# Substitutions in a minibinder against a YqgF/RNase H-like protein

The target is a YqgF/RNase H-like domain-containing protein from Petrosaviidae.

Target sequence: MKVIEPVELFQKLCSSGAVQKGRLLGLDVGQRYVGLAVSDVANRIASPGSVLVRKKTNIDIMAKVFQKLISQHSLVGFVVGYPFCLWGQSSVEAVQVRLFMEDLRNTGRLNGLTYTYWDENYTSKCVEALLEPLDLNPVKSKTIKDKFAAVGILQGYLDNMNRKLKSGNLARE

Starting binder: NELAEELEEFFRANKKDLKRYVNYFLDLDDDVDFDDEDEEYTKGAEAFRQSFKLLIELFKEKQ

A model of the two together, with the target as the first chain:
Amino acid sequence: MKVIEPVELFQKLCSSGAVQKGRLLGLDVGQRYVGLAVSDVANRIASPGSVLVRKKTNIDIMAKVFQKLISQHSLVGFVVGYPFCLWGQSSVEAVQVRLFMEDLRNTGRLNGLTYTYWDENYTSKCVEALLEPLDLNPVKSKTIKDKFAAVGILQGYLDNMNRKLKSGNLARE
Amino acid sequence: NELAEELEEFFRANKKDLKRYVNYFLDLDDDVDFDDEDEEYTKGAEAFRQSFKLLIELFKEKQ
């Protein structure tokens, strides 16, 4: 597993040139739950995927789930939410995200996978503000927030990268 | 401000499509595939994308 810059990951998609384009998986890594999102075949729209339960004892099971997702969706890499440029509480949350990715690396099941970190500092507030007025079932709303936090992360990445591609700035970032 | 007004108007105009889109995933198990090209699904996905974009811009502006 190899961490790369956001622009480098998107350039990898654009340079593949294959009949079947690769796709991306967005991750919202929480201490108890990992929310997932998948890009469409055009890499323009993110949609909700599964929410995985995170335990100290299940990292190998989770790595197998990621292997299946990579094969099923032809994933080129992951976009992992990360609380950049924060202090105090945000530093602790950043550490747990890095520990999760290191635990995945240590399984040896995801060799050759590339991933990037993407800023998630506004994502939770935006998801809450979007979902709150929809009058959703309060018992289910916690799970749905995790799904759409991952969508927010991946969609933000896709919008930024596609804007750069359209303007011709992708190669210089 | 103008961005907040734009968001409120967009959300009001698209609330039904947003609620339908979110409720679709509320009732599903965690193994939903994205390959649905249904027009109503696409409307909901685009409404979510635009609402999220406007919210991000609004929160950044408040900084």

All structures and binding effects here, however plausible, are computed rather than measured.

## Round 1

F25G and L26K on the binder: predicted binding is about flat against the template, the best design so far and here the starting one. In helix 1, F25 covers target P48 and F148, and L26 lies against target K140 and I144. Glycine loses that packing, lysine only grazes target K147, and binder D27 loses its salt bridge to K140. The contacts do not explain why these losses are tolerated. The template is unchanged.

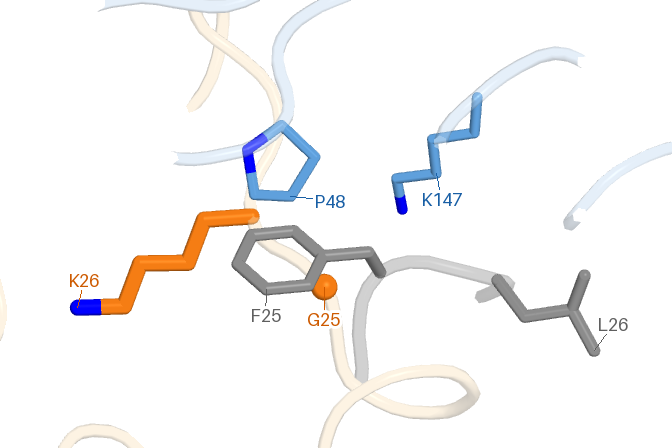
F25G and L26K near target P48 and K147, with the old binder overlaid on the new pose (old side chains gray, new ones orange, target residues blue). Only one of the repeated predictions is pictured each time, with dashes for its possible hydrogen bonds; the description keeps to bonds found in a majority of the models.

## Round 2

Two changes are made to the binder: V32Q and D33Q. The predicted outcome for binding is essentially no change. Both positions lie in the loop between the helices, where V32 has no lasting target contact and D33 only brushes target H73. Neither glutamine finds a partner, and the pair is not kept.

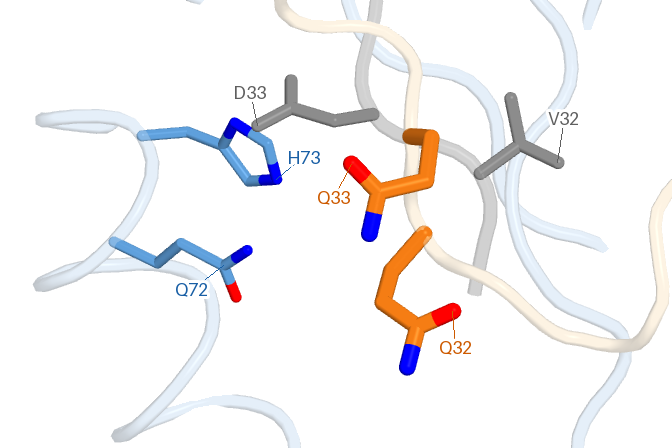
V32Q and D33Q beside target Q72 and H73.

## Round 3

The loop substitution D36E, with L55M and I56V in binder helix 2, is predicted to strengthen binding. E36 reaches target V41, though it also nears the like-charged D40. M55 retains target C126 and A129 but leaves L130, and the smaller V56 keeps C126 while leaving Y122. Binder F52 gains packing against target V127 and Q155, so helix 2 may sit more snugly. No single substitution can be credited, and all three enter the template.

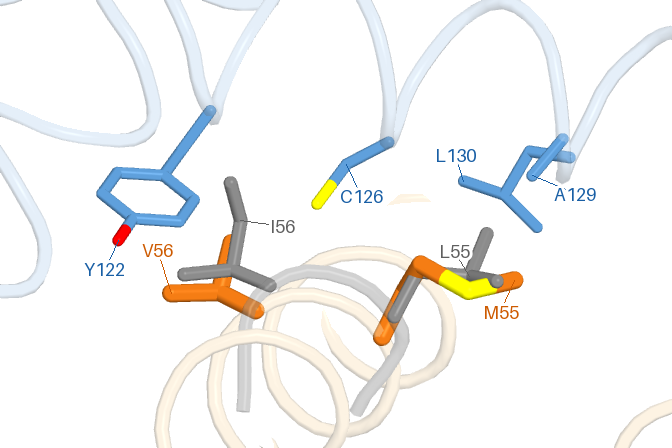
L55M and I56V with target Y122, C126, A129 and L130.

## Round 4

A47I and K53S on the binder: predicted binding is up relative to the template. Both lie in helix 2. Position 47 makes no persistent target contact before or after, and position 53 only skims target D159. The gains appear elsewhere, as binder E57 pairs with target R163 and binder F34 meets target V38. Removing a lysine near R163 may ease that pairing, though its effect is not isolated. Both substitutions are carried forward.

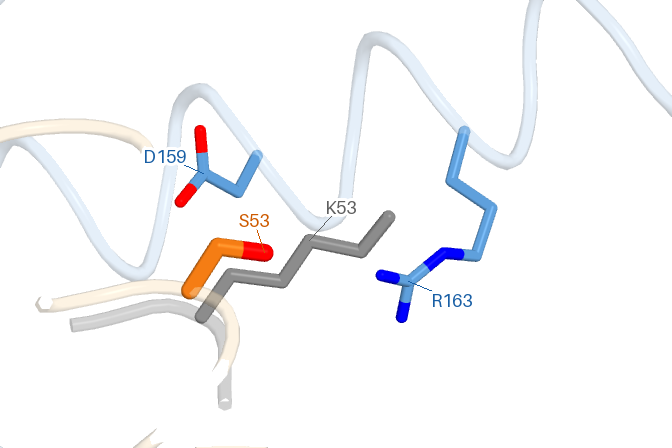
K53S near target D159 and R163.

## Round 5

The binder receives F25E and V56F. The predicted outcome for binding is a large decline. E25 still lies against target P48 and F148 and adds a salt bridge and a backbone hydrogen bond with target K147. F56 touches only target C126, whereas V56 also reaches Y122 in the current template. A carboxylate against a nonpolar patch may cost more than its salt bridge returns, or the ring at 56 may fit poorly. The template stands.

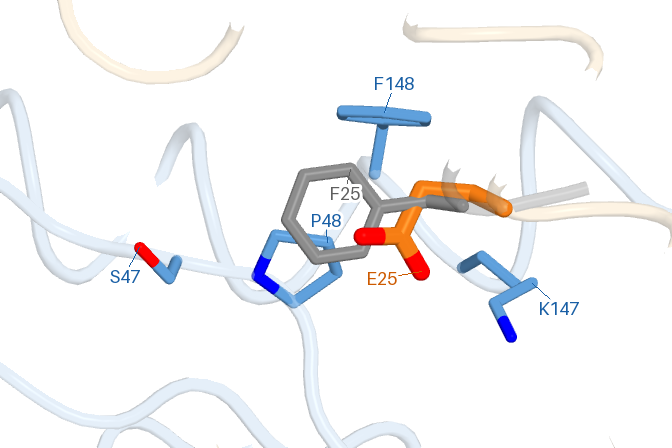
F25E among target S47, P48, K147 and F148.

## Round 6

L18A in binder helix 1, with D33N in the loop, is predicted to weaken binding. L18 rests on target L134, which the short alanine hardly reaches. D33 has only a marginal contact with target Q72, and asparagine makes no lasting one. Since round 2 tolerates an amide at 33, the lost leucine packing is the likelier cause. Neither substitution is kept.

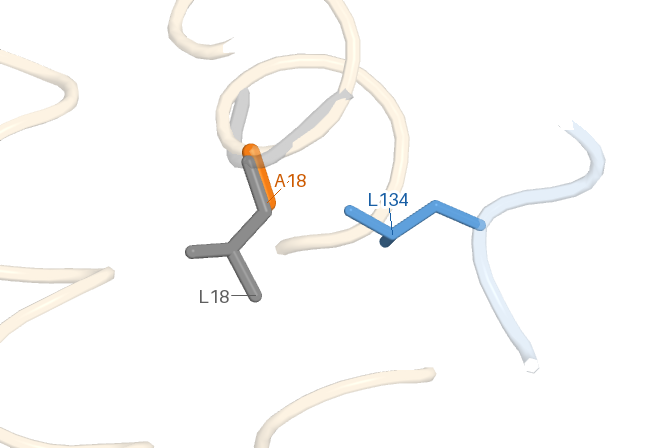
L18A opposite target L134.

## Round 7

K15A, K19H and R49W on the binder: predicted binding is sharply down against the template. In helix 1, K15 bonds to the backbone of target P133, lies against L134 and pairs with D135, all of which alanine gives up. H19 trades a hydrogen bond to the D135 backbone for contact with L134. In helix 2, tryptophan abandons the salt bridge from R49 to target D159 and settles against F148, V151 and G152. The added nonpolar contact apparently cannot replace the lost polar anchors, and the template is retained.

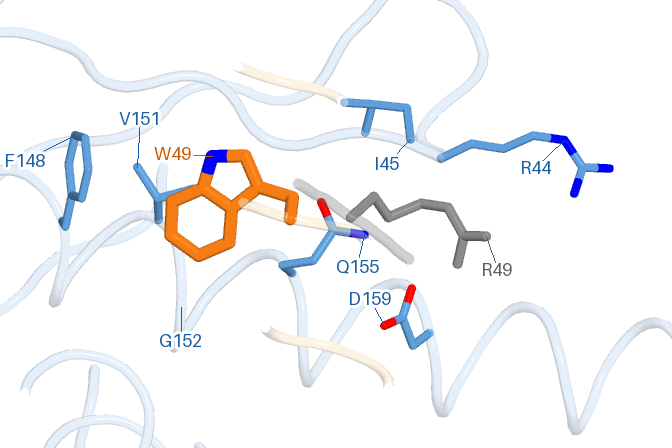
R49W with target R44, I45, F148, V151, G152, Q155 and D159.

## Round 8

Two changes are made to the binder: V22Y and E46Q. The predicted outcome for binding is a steep decline. V22, in helix 1, sits among target L131, L136 and F148. Tyrosine leaves L136 and adds L134 and I144, but may be too bulky or polar for this hydrophobic site. In helix 2, Q46 loses the glutamate's salt bridge to target R44, and binder E57 also parts from target R163. Either substitution could be responsible, and both are dropped.

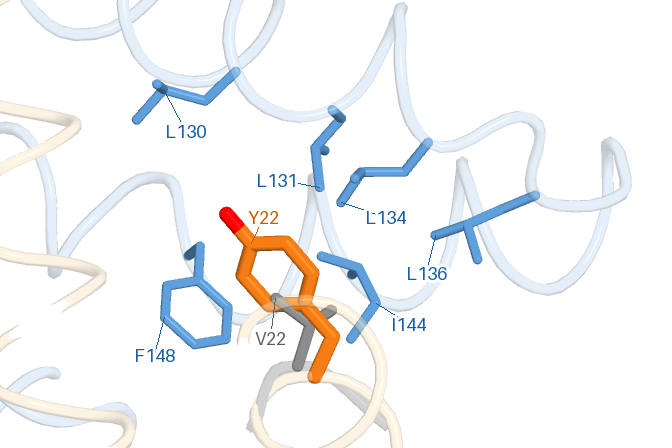
V22Y amid target L130, L131, L134, L136, I144 and F148.

## Round 9

F11L in binder helix 1, with E37S and D38N in the loop, is predicted to strengthen binding. F11 covers target L130, P133 and L134, whereas leucine only brushes L130. Positions 37 and 38 have no settled target contact in either form, and binder R49 gains contact with target I45. The contacts offer little explanation, although thinning the loop's negative charge could reduce repulsion within the binder. All three join the template.

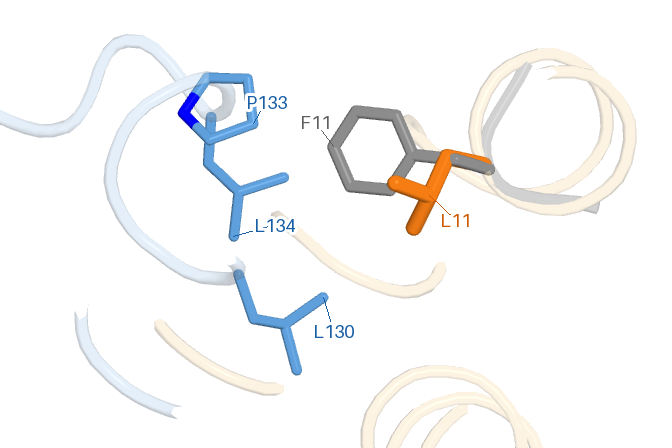
F11L beside target L130, P133 and L134.

## Round 10

D17P, D31S and K43E on the binder: predicted binding is down relative to the template. None of the original residues holds a target contact. In the loop, S31 gains packing and a backbone hydrogen bond with target G49, while P17 and E43, in helices 1 and 2, stay clear of the target. Proline lacks the amide hydrogen that helical bonding requires, so it may disturb helix 1 beside L18 and K19. The set is discarded.

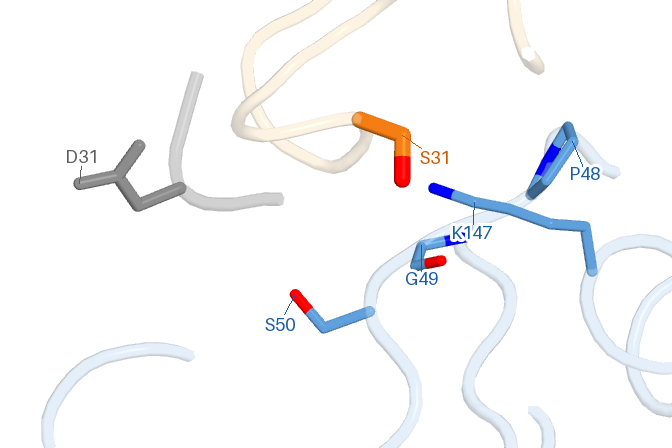
D31S near target P48, G49, S50 and K147, with the old binder overlaid on the new pose.

## Round 11

The binder receives R20K, D31S and S51A. The predicted outcome for binding is no appreciable change. K20 conserves a positive charge at a helix 1 position without target contacts, and S31 this time finds no stable partner. In helix 2, alanine meets target L130 just as S51 does, suggesting that the hydroxyl is dispensable. The template stays as it is.

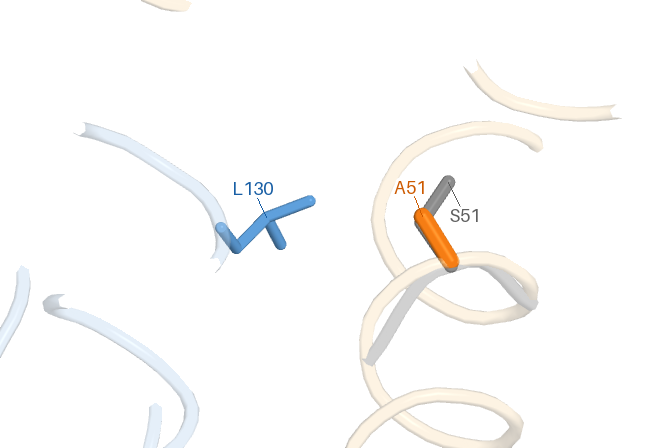
S51A against target L130.

## Round 12

The N-terminal substitution N1M, with D31S and S51A in the binder, is predicted to leave binding about as it is. Position 1 does not engage the target, S31 skims target P48, G49 and S50, and A51 again rests on target L130. These two neutral rounds suggest that D17P or K43E, rather than D31S, accounts for the decline in round 10. Nothing is carried forward.

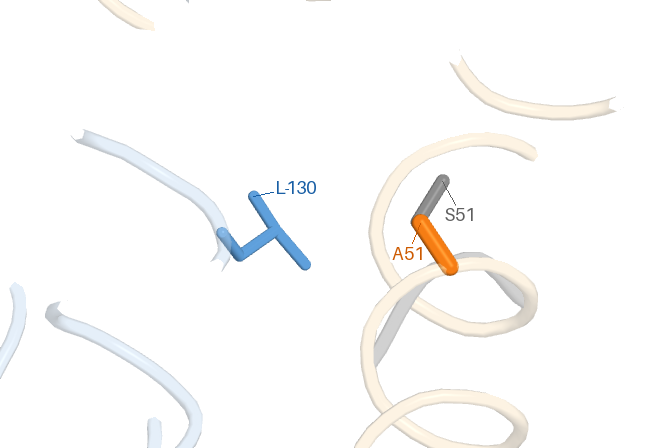
S51A next to target L130.

## Round 13

F25I, D31S and Y41F on the binder: predicted binding is down against the template. Isoleucine keeps target P48 and F148 but loses the ring's contact with S47. At 41, in helix 2, tyrosine lightly touches target D40, I45 and S47, and phenylalanine only S47. S31 remains peripheral, and binder D27 loses its salt bridge to target K140. Thinner coverage around S47 may contribute, though round 1 tolerates losing F25 in the starting design. The template is kept.

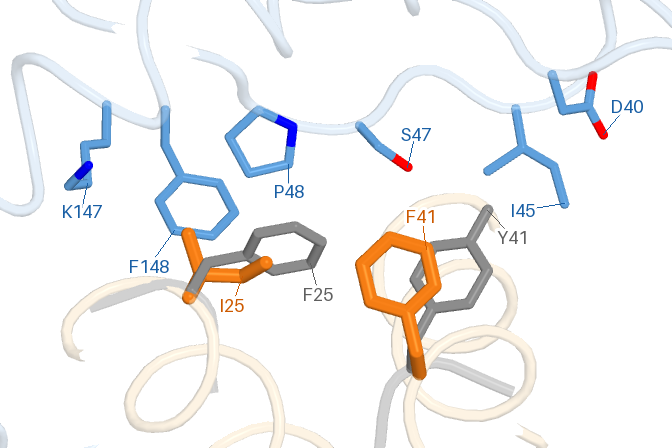
F25I and Y41F with target D40, I45, S47, P48, K147 and F148.

## Round 14

Three changes are made to the binder: L26F, D30Y and E46Q. The predicted outcome for binding is a decline. F26 meets the same target residues as leucine, K140, T143 and I144, but neighboring binder D27 loses its pairing with K140. In the loop, Y30 exchanges the aspartate's salt bridge to target K147 for packing against S50. Position 46 only grazes target I45 in either form. The lost charge pairs are a plausible cause, and the set is not adopted.

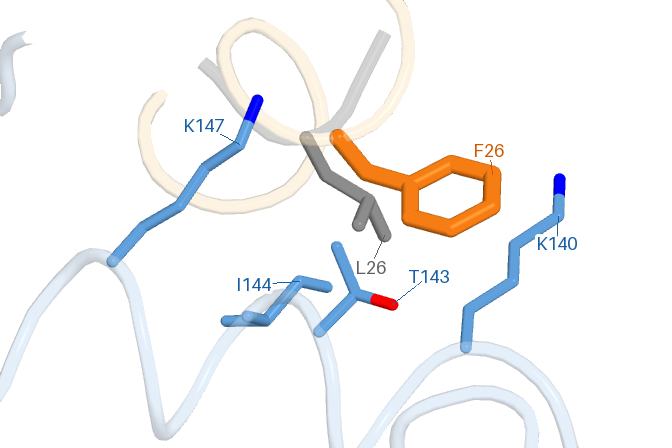
L26F with target K140, T143, I144 and K147.

## Round 15

The loop substitutions L28Y and D30L, with R49Q in binder helix 2, are predicted to weaken binding. Position 28 stays at the fringe of target K147, while L30 forfeits the salt bridge to that lysine. Q49 retains packing against target I45 and Q155 and removes a like-charge approach to R44, but offers D159 only a neutral hydrogen bond. Together with rounds 7 and 14, this suggests that the charges at 30 and 49 matter, although neither is tested alone. The template is unchanged.

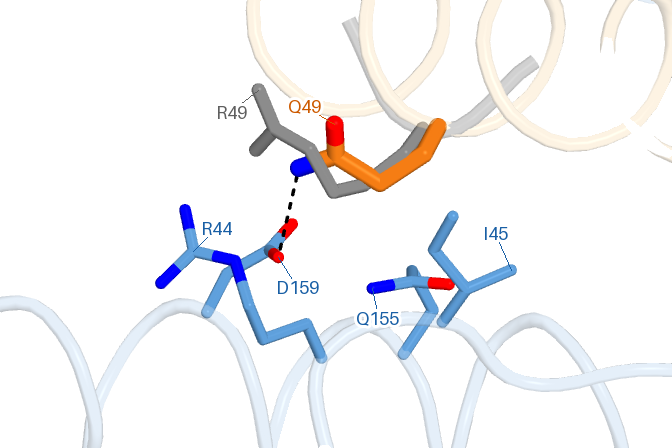
R49Q among target R44, I45, Q155 and D159.

## Round 16

F25L, F52Y and M55R on the binder: predicted binding is far down relative to the template. L25 keeps target P48 and F148 but loses S47. Y52 hydrogen-bonds to the backbone of target G152 and gains L130, while leaving T123 and G156. R55 bonds to the backbone of target A129 but loses L130. The new hydrogen bonds may not repay the cost of placing a hydroxyl and a charge on this largely nonpolar surface. None of the three is kept.

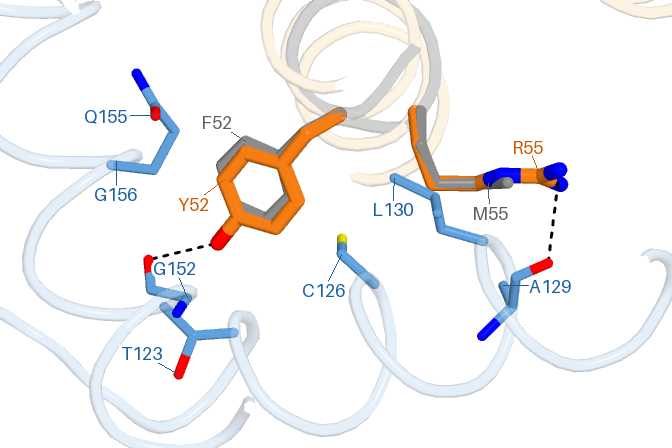
F52Y and M55R with target T123, C126, A129, L130, G152, Q155 and G156.

## Final design

The best design is that of round 9, carrying F11L, D36E, E37S, D38N, A47I, K53S, L55M and I56V. It is predicted to bind far better than the starting binder, and its interface is modelled with confidence.

Final binder: NELAEELEEFLRANKKDLKRYVNYFLDLDDDVDFDESNEEYTKGAEIFRQSFSLMVELFKEKQ

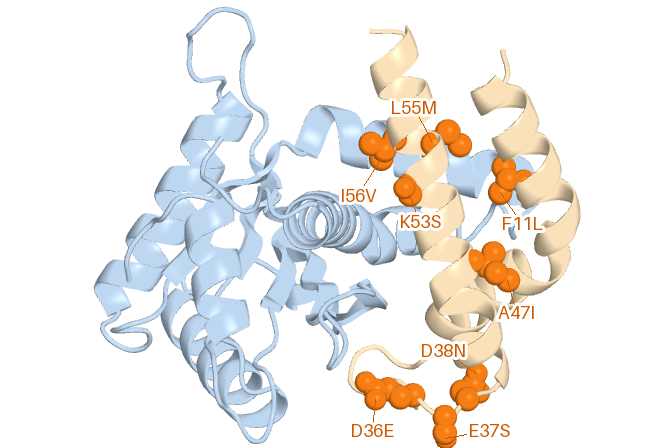
The final complex, with the target pale blue, the binder pale orange and side chains that differ from the start as orange spheres.

## What the predictions favor

The predictions favor nonpolar side chains of well-matched size on both binder helices. In helix 1, L18 covers target L134, and the compact V22 fits among target L131, L136 and F148. F25 spans target S47, P48 and F148, and every replacement after round 1 accompanies a predicted decline. In helix 2, F48 meets target L130, F148 and V151, and F52 lies between the target helices bearing C126 and G152. M55, V56 and F59 cover the target from Y122 to L130, and serine or alanine serves at 51.

Around this core, the models favor complementary charges: binder K15 and K19 at the target's P133 to D135 segment, binder D27 and D30 opposite target K140 and K147, binder E36 opposite target R23, and binder R49 opposite target D159.

The disfavored designs shorten L18, enlarge V22 or V56, put polar groups at 25, 52 or 55, place proline within helix 1, or trade salt bridges for packing. Because substitutions are always made in groups, each of these position-specific preferences remains an inference.